Interviewer: The target is a DUF4325 domain-containing protein from Lachnospiraceae, possibly just one domain of it: MEKINLLNFRSNGSKIFSGRDKGIDARKKLKLNELDSQEQKIEVIVPKDTWSINSSFFGGLFESSIINLKEDGFRKKYIFKFDDGAALSEELQHNIDEGIYESLKDI

The starting design is a 78-residue minibinder: SKEEENAVEELGSLQKVAWRRYKKAMSGNKEYREEFLKLASEGFELLDSIASKFPSLKDRVDFVRNFIQKFVKEVLAQ

The predicted pose of the binder on its target:
Amino acid sequence: MEKINLLNFRSNGSKIFSGRDKGIDARKKLKLNELDSQEQKIEVIVPKDTWSINSSFFGGLFESSIINLKEDGFRKKYIFKFDDGAALSEELQHNIDEGIYESLKDI
Amino acid sequence: SKEEENAVEELGSLQKVAWRRYKKAMSGNKEYREEFLKLASEGFELLDSIASKFPSLKDRVDFVRNFIQKFVKEVLAQ
Repeated sequence: MEKINLLNFRSNGSKIFSGRDKGIDARKKLKLNELDSQEQKIEVIVPKDTWSINSSFFGGLFESSIINLKEDGFRKKYIFKFDDGAALSEELQHNIDEGIYESLKDI
Repeated sequence: SKEEENAVEELGSLQKVAWRRYKKAMSGNKEYREEFLKLASEGFELLDSIASKFPSLKDRVDFVRNFIQKFVKEVLAQ
């Protein structure tokens, strides 16, 4: 299982993941186009102190993956966890669900 | 600018998170109260940073600061 860590892609001094441009930059640096072509699952590590993952950032990072894999395929391939291995909070899981919805609503 | 637009997003997100955690803090649970007060303290630091970096956003920052300060007052009074 491949692991990617989101820690370095938050705004300076912020516990919020925001900005489509920052999501696009993160996608490039994490090489997600390459990882999407592989069969292995991807574990996405979210810092435990995260307040929010905004749909703009999420879309910049994952919209291409969601479109190509469809919602079901994306949810099966991408596993979101905190760095201690715990499942995300309800609040952050809601942010992810909203991000997936926003990526698909104009298709 | 994109940096300014992202800061506006952060203000909105902070406001939403503060409201959700304020509601939990008002339930009387000690851990939620402590969690909210920690978020408020760190949130004020983010607000100061945004206002310093983007003077044009001062009114929006002040609105969010006042919004959270009212919640802090309510939480501390319970």

How does it sit?

Designer: Every structure and outcome here is computed, not measured. On the binder's first helix, K2 and N6 meet target D21, while E9, E10 and S13 lie against target loops around I16 and N54. Binder L14 and V17, with L39 and E42 from the second helix, surround target W51. Salt bridges join binder R21 to target E91 and binder E42 to target K15.

Interviewer: Take E10->Q, S13->R and L14->Y. Binder E10 hydrogen-bonds to target S11 and S14, and S13 to target N54. Both lean on target I16, and L14 on target W51. What happens to complex formation?

Designer: It's predicted to be strongly disfavoured, with no reliable placement for the mutant. Arginine and tyrosine may crowd the interface, but the swaps can't be separated.

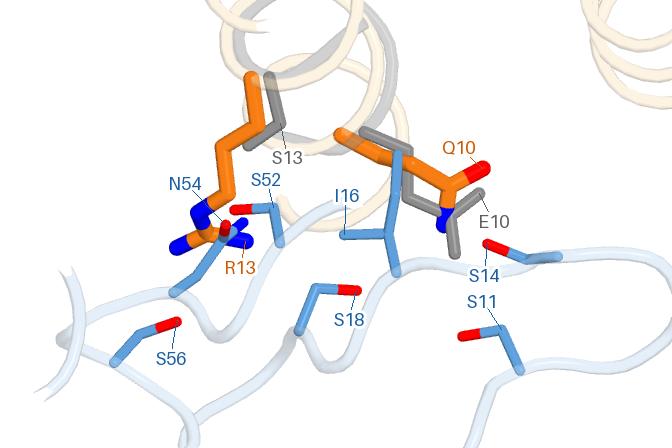
E10->Q and S13->R laid onto the earlier pose near target S14, I16 and N54, with old side chains gray, new ones orange and target residues blue. Only one of the repeated predictions is pictured each time, with dashes for its possible hydrogen bonds; the text goes by what most predictions agree on, which may be fewer bonds.

Interviewer: Binder N6 hydrogen-bonds to target D21, and G43 grazes target W51. Is binding lost with N6->S and G43->K?

Designer: Yes, predicted binding declines sharply, and no convincing pose emerges. Serine may fall short of the aspartate, or lysine may not fit where glycine sits.

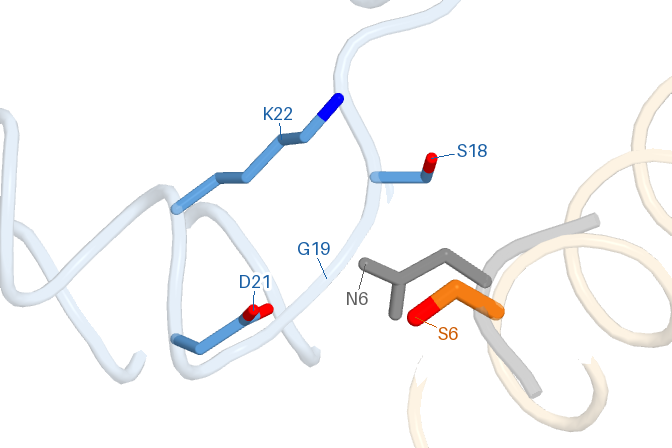
N6->S laid onto the earlier pose near target D21.

Interviewer: How's binding affected by S13->M and V17->E, where the serine meets target I16 and N54 and the valine rests on target W51?

Designer: Very negatively, in the prediction. The mutant has no dependable docking position. Burying a charge against tryptophan is plausibly costly, and methionine may be too bulky.

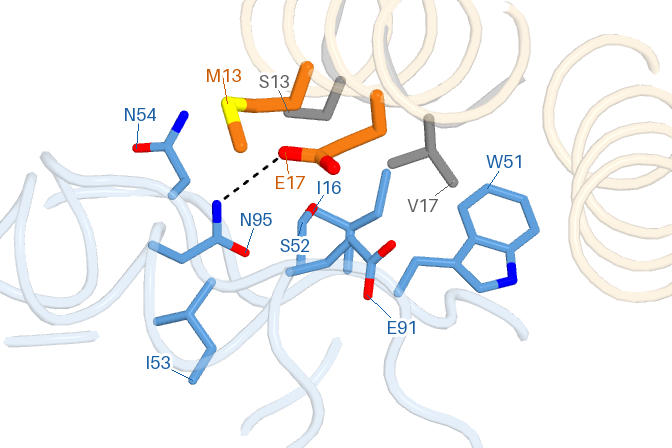
S13->M and V17->E near target I16, W51 and N54.

Interviewer: Binder E9 touches target S18 and hydrogen-bonds to target N54, S56 and the G19 backbone. Were the binder to carry E9->I, plus N6->Q at the contact with target D21, how would it fare?

Designer: Likely far worse than the working design. I9 only brushes target S18 and N54, Q6 bonds to target S11 and S18 instead, and K2 leaves target D21. Binder R20 and K24 gain target H94 and E90 respectively, which apparently can't replace the glutamate's hydrogen bonds.

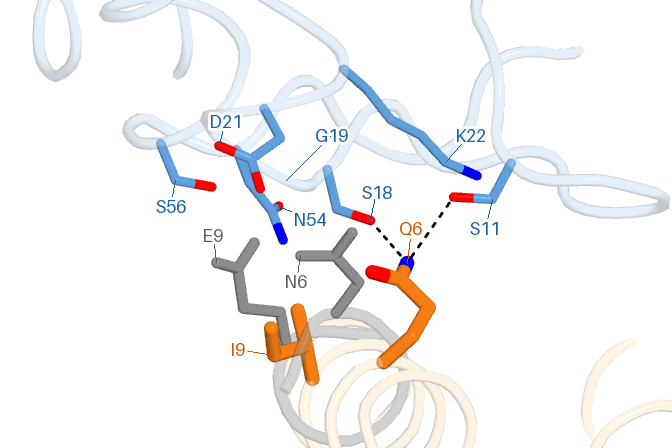
E9->I and N6->Q near target S18, G19, D21 and N54.

Interviewer: Would N6->Q, R20->K and G43->L compromise the hold? Binder N6 bonds to target D21, while R20 and G43 just skim target E91 and W51 respectively.

Designer: Yes, severely, the prediction suggests, and the placement is uncertain. Leucine, like lysine earlier, may need more room than position 43 offers, though N6 changes in both mutants.

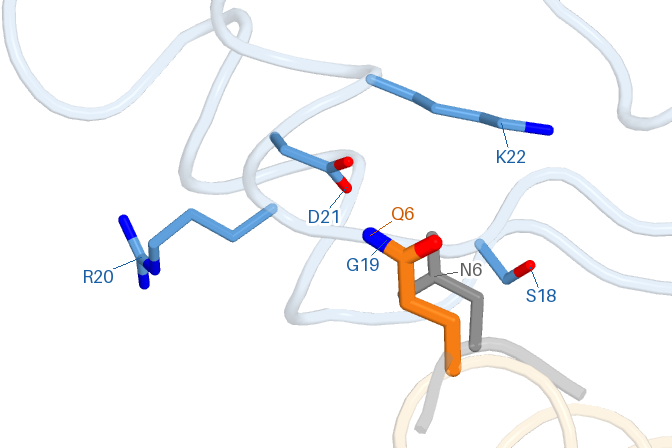
N6->Q laid onto the earlier pose near target S18 and D21.

Interviewer: Predict the outcome of R20->N and L39->F. The arginine hardly reaches target E91, and the leucine lies against target W51.

Designer: Complex formation is predicted to be favoured, so this becomes the working design. N20 stays marginal and F39 keeps the tryptophan contact, although binder E9 loses target S18 and binder S13 its bond to target N54. An aromatic ring may cover the tryptophan better, but neither swap is tested alone.

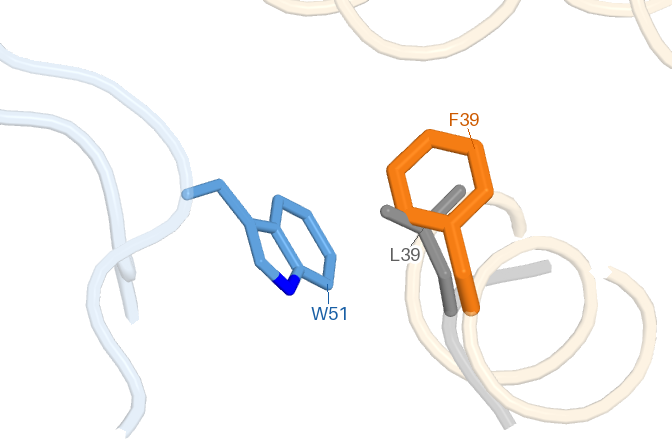
L39->F beside target W51.

Interviewer: Is binding lost with E9->I and R21->K? Binder E9 bonds to target G19, N54 and S56, and R21 pairs with target E91.

Designer: Yes, modelled binding falls steeply. Isoleucine's side chain can't hydrogen-bond, and it only brushes target S18 and N54. K21 gives up the salt bridge and grazes target W51. Binder K24 picks up target E91, seemingly too little compensation.

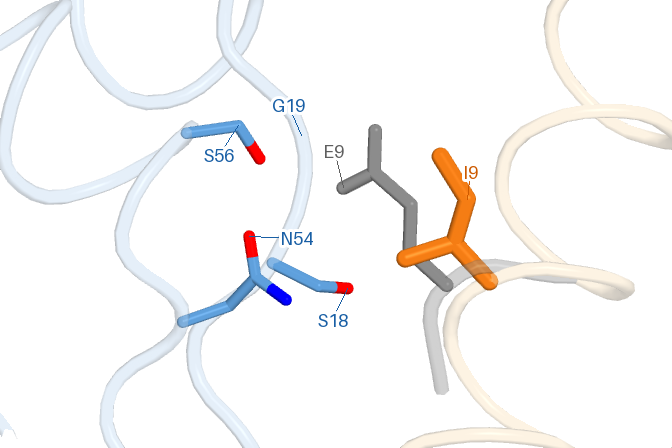
E9->I near target S18, G19, N54 and S56.

Interviewer: Binder E10 bonds to target S14, both E10 and S13 touch target I16, and K16 has no steady partner. How's binding affected by E10->D, S13->A and K16->R?

Designer: Positively, by prediction, and this is the new working design. D10 and A13 keep target I16, D10 bonds to target S18, and R16 reaches target N54. Binder E9 also regains target S18. Short side chains may fit the loop more snugly while arginine adds reach, but the credit is shared.

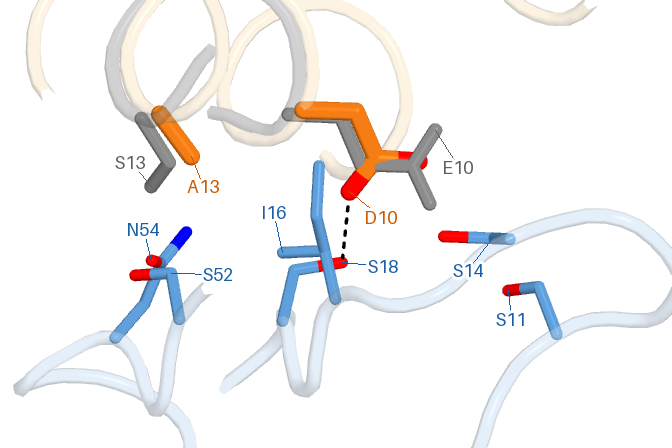
E10->D and S13->A near target S14, I16, S18 and N54.

Interviewer: Binder A13 rests on target I16, and L14 and F39 on target W51. How would A13->G, L14->I and F39->L fare?

Designer: Likely much worse than the working design. I14 and L39 still meet the tryptophan, I14 adds target I16, and binder R16 gains target S52, but G13 makes only glancing contact. Glycine removes a packing methyl group and may loosen the helix, and losing the ring at 39 could contribute.

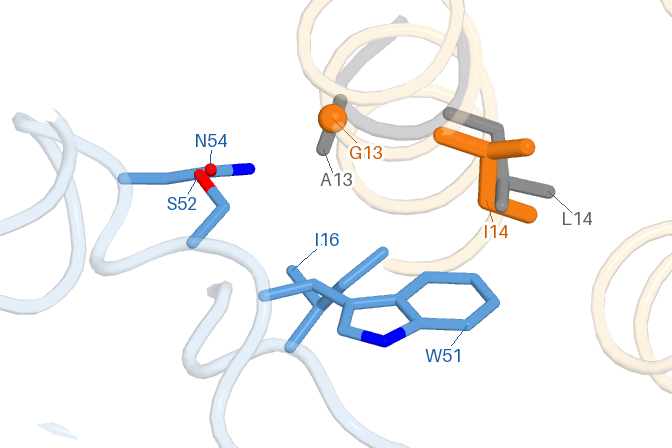
A13->G and L14->I near target I16 and W51.

Interviewer: Binder E42 pairs with target K15 and touches target W51, while L46 skims that tryptophan and the loop around target S14. Would E42->F and L46->Y compromise the hold?

Designer: Yes, probably badly. F42 keeps the tryptophan, Y46 settles against target S14, and binder L14 gains target I16. The salt bridge disappears, however, and the extra nonpolar contact seems a poor substitute.

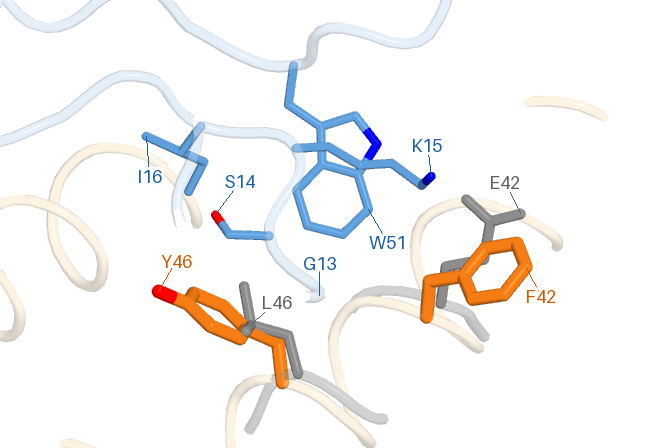
L46->Y and E42->F near target S14, K15 and W51.

Interviewer: Neither binder V8 nor L47 steadily touches the target. What do V8->A and L47->A do to complex formation?

Designer: They're predicted to leave it essentially unaffected. The alanines make no lasting contact either, which probably explains it. The working design stays.

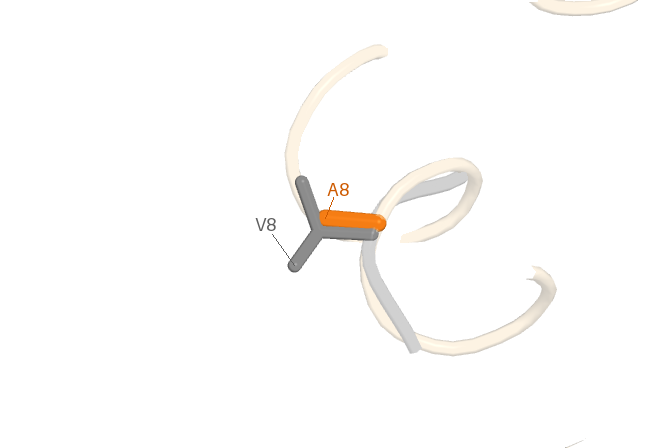
V8->A, with no target residue close enough to draw.

Interviewer: Is binding lost with K2->I and Q15->L? Binder K2 leans on target D21, and Q15 has no regular partner.

Designer: No, it's predicted to be preserved, though the swaps aren't kept. I2 makes the same contact and L15 stays free, while binder E9 slips off target S18. The lysine's charge appears dispensable.

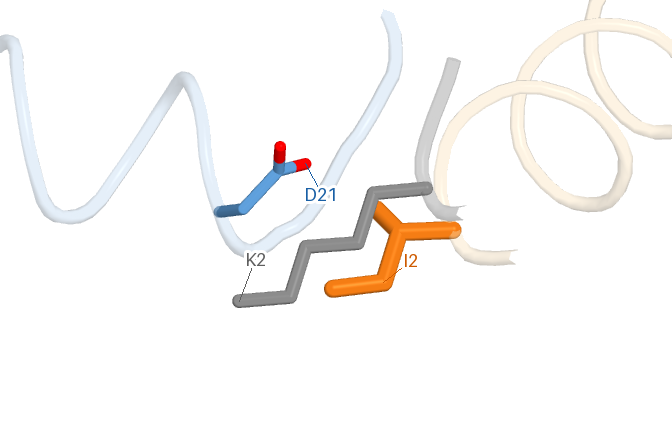
K2->I beside target D21.

Interviewer: How's binding affected by E9->Q, E42->A and L46->V? Binder E9 meets target S18, G19 and S56, E42 meets target K15 and W51, and L46 grazes that tryptophan and the neighbouring loop.

Designer: The predicted effect is strongly negative. Q9 keeps target G19 and makes a backbone hydrogen bond with target N54, but loses target S18 and S56. A42 and V46 both contact the tryptophan, without the salt bridge. Either lost carboxylate could be responsible.

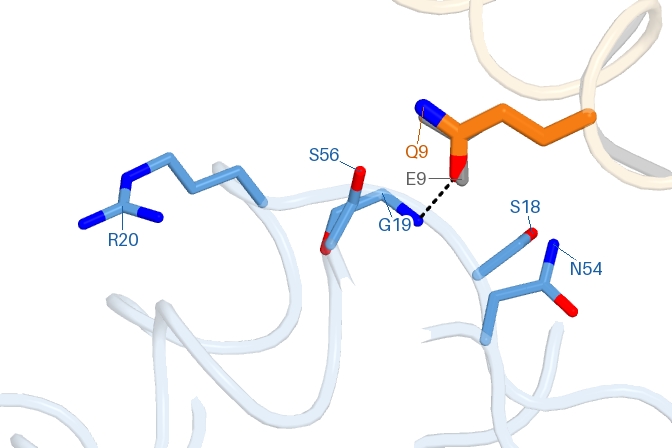
E9->Q near target S18, G19, N54 and S56.

Interviewer: Binder F39 and E42 flank target W51, with E42 also pairing with target K15. How would a binder carrying F39->V and E42->P fare?

Designer: Likely far worse than the working design. Both still touch the tryptophan, but valine offers less surface, and proline removes the salt bridge and may distort the helix.

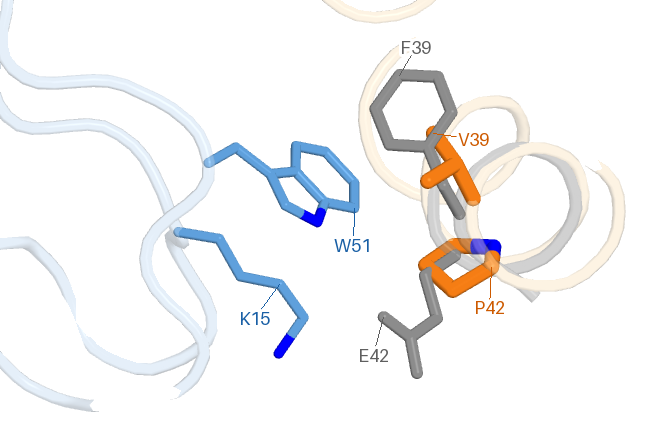
E42->P and F39->V near target K15 and W51.

Interviewer: Would K2->I, at the contact with target D21, and K73->A, off the interface on the third helix, compromise the hold?

Designer: Unlikely; the predicted hold stays about the same. I2 again rests on the aspartate and A73 has no steady partner, so neither charge seems needed. The working design is unchanged.

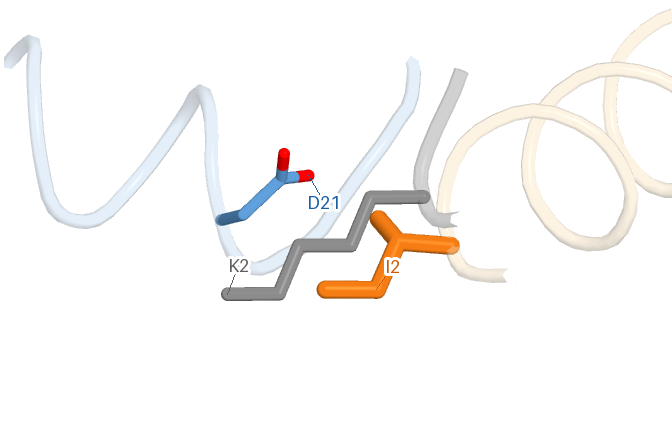
K2->I next to target D21.

Interviewer: Predict the outcome of K2->P, L14->V and F39->W. Binder K2 contacts target D21, and the others contact target W51.

Designer: Complex formation is predicted to be disfavoured. W39 keeps its contact, but P2 and V14 hardly reach the target, and binder E42 loses its salt bridge. Valine may be too short, or the larger ring may displace its neighbours.

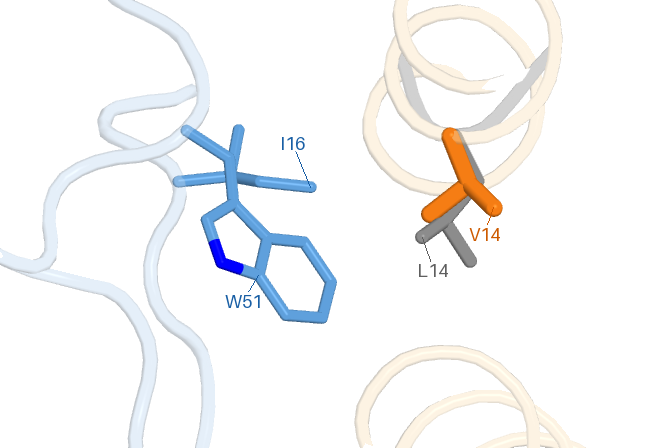
L14->V near target I16 and W51.

Interviewer: Binder W19, E35 and F67 make no lasting target contact. Is binding lost with W19->R, E35->D and F67->T?

Designer: No, modelled binding is preserved, presumably because the replacements also stay clear of the target. They aren't carried forward.

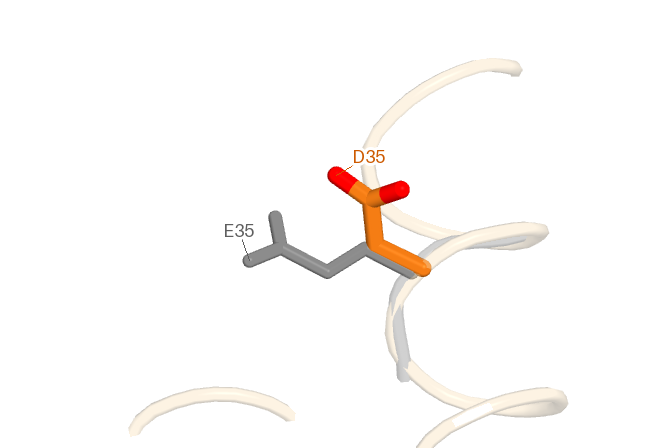
E35->D, with no target residue near enough to show.

Interviewer: Binder D10 meets target I16 and S18, and R21 pairs with target E91. How's binding affected by D10->N and R21->N?

Designer: Very negatively, according to the prediction. N10 keeps the aspartate's contacts, but N21 has no steady partner, binder N6 loses target D21, and binder E9 loses target S18. The missing salt bridge is the likelier cause, though it isn't isolated.

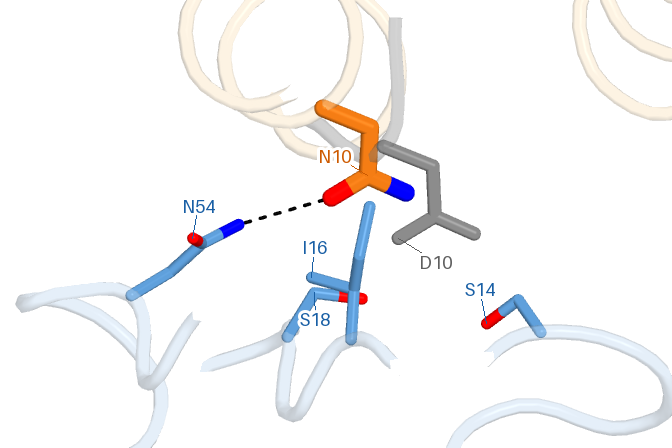
D10->N near target I16 and S18.

Interviewer: Which design comes out best overall?

Designer: The one carrying E10->D, S13->A, K16->R, R20->N and L39->F. It has a confidently modelled interface and is predicted to bind far better than the start: SKEEENAVEDLGALQRVAWNRYKKAMSGNKEYREEFLKFASEGFELLDSIASKFPSLKDRVDFVRNFIQKFVKEVLAQ

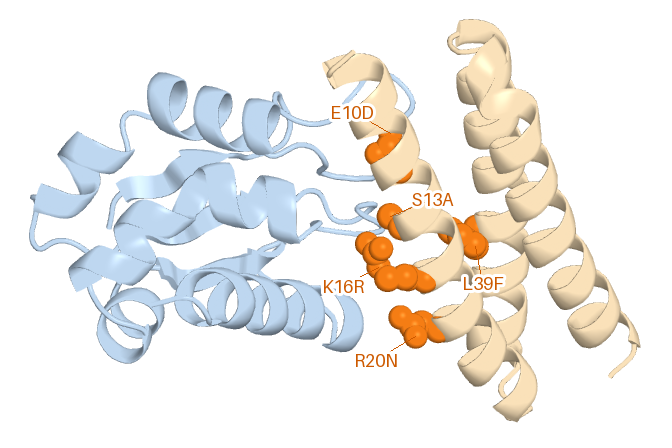
The final complex, with the target pale blue, the binder pale orange and the changed side chains as orange spheres.

Interviewer: What does this target want from a binder?

Designer: The predictions favor nonpolar cover for target W51 from binder L14, V17 and F39, with compact D10 and A13 against target I16. They favor hydrogen bonds from binder N6 to target D21, E9 to target G19 and S56, D10 to target S18, and R16 to target N54. Salt bridges from binder R21 to target E91 and E42 to target K15 complete the interface.

Binder position 2 tolerates isoleucine, and the swaps away from the interface change little. Because swaps come in groups, individual blame is inferred, but the predictions argue against removing the charges at binder 9, 21 or 42, adding bulk at 13 or 43, putting an acid at 17, or introducing glycine or proline within the contacting helices.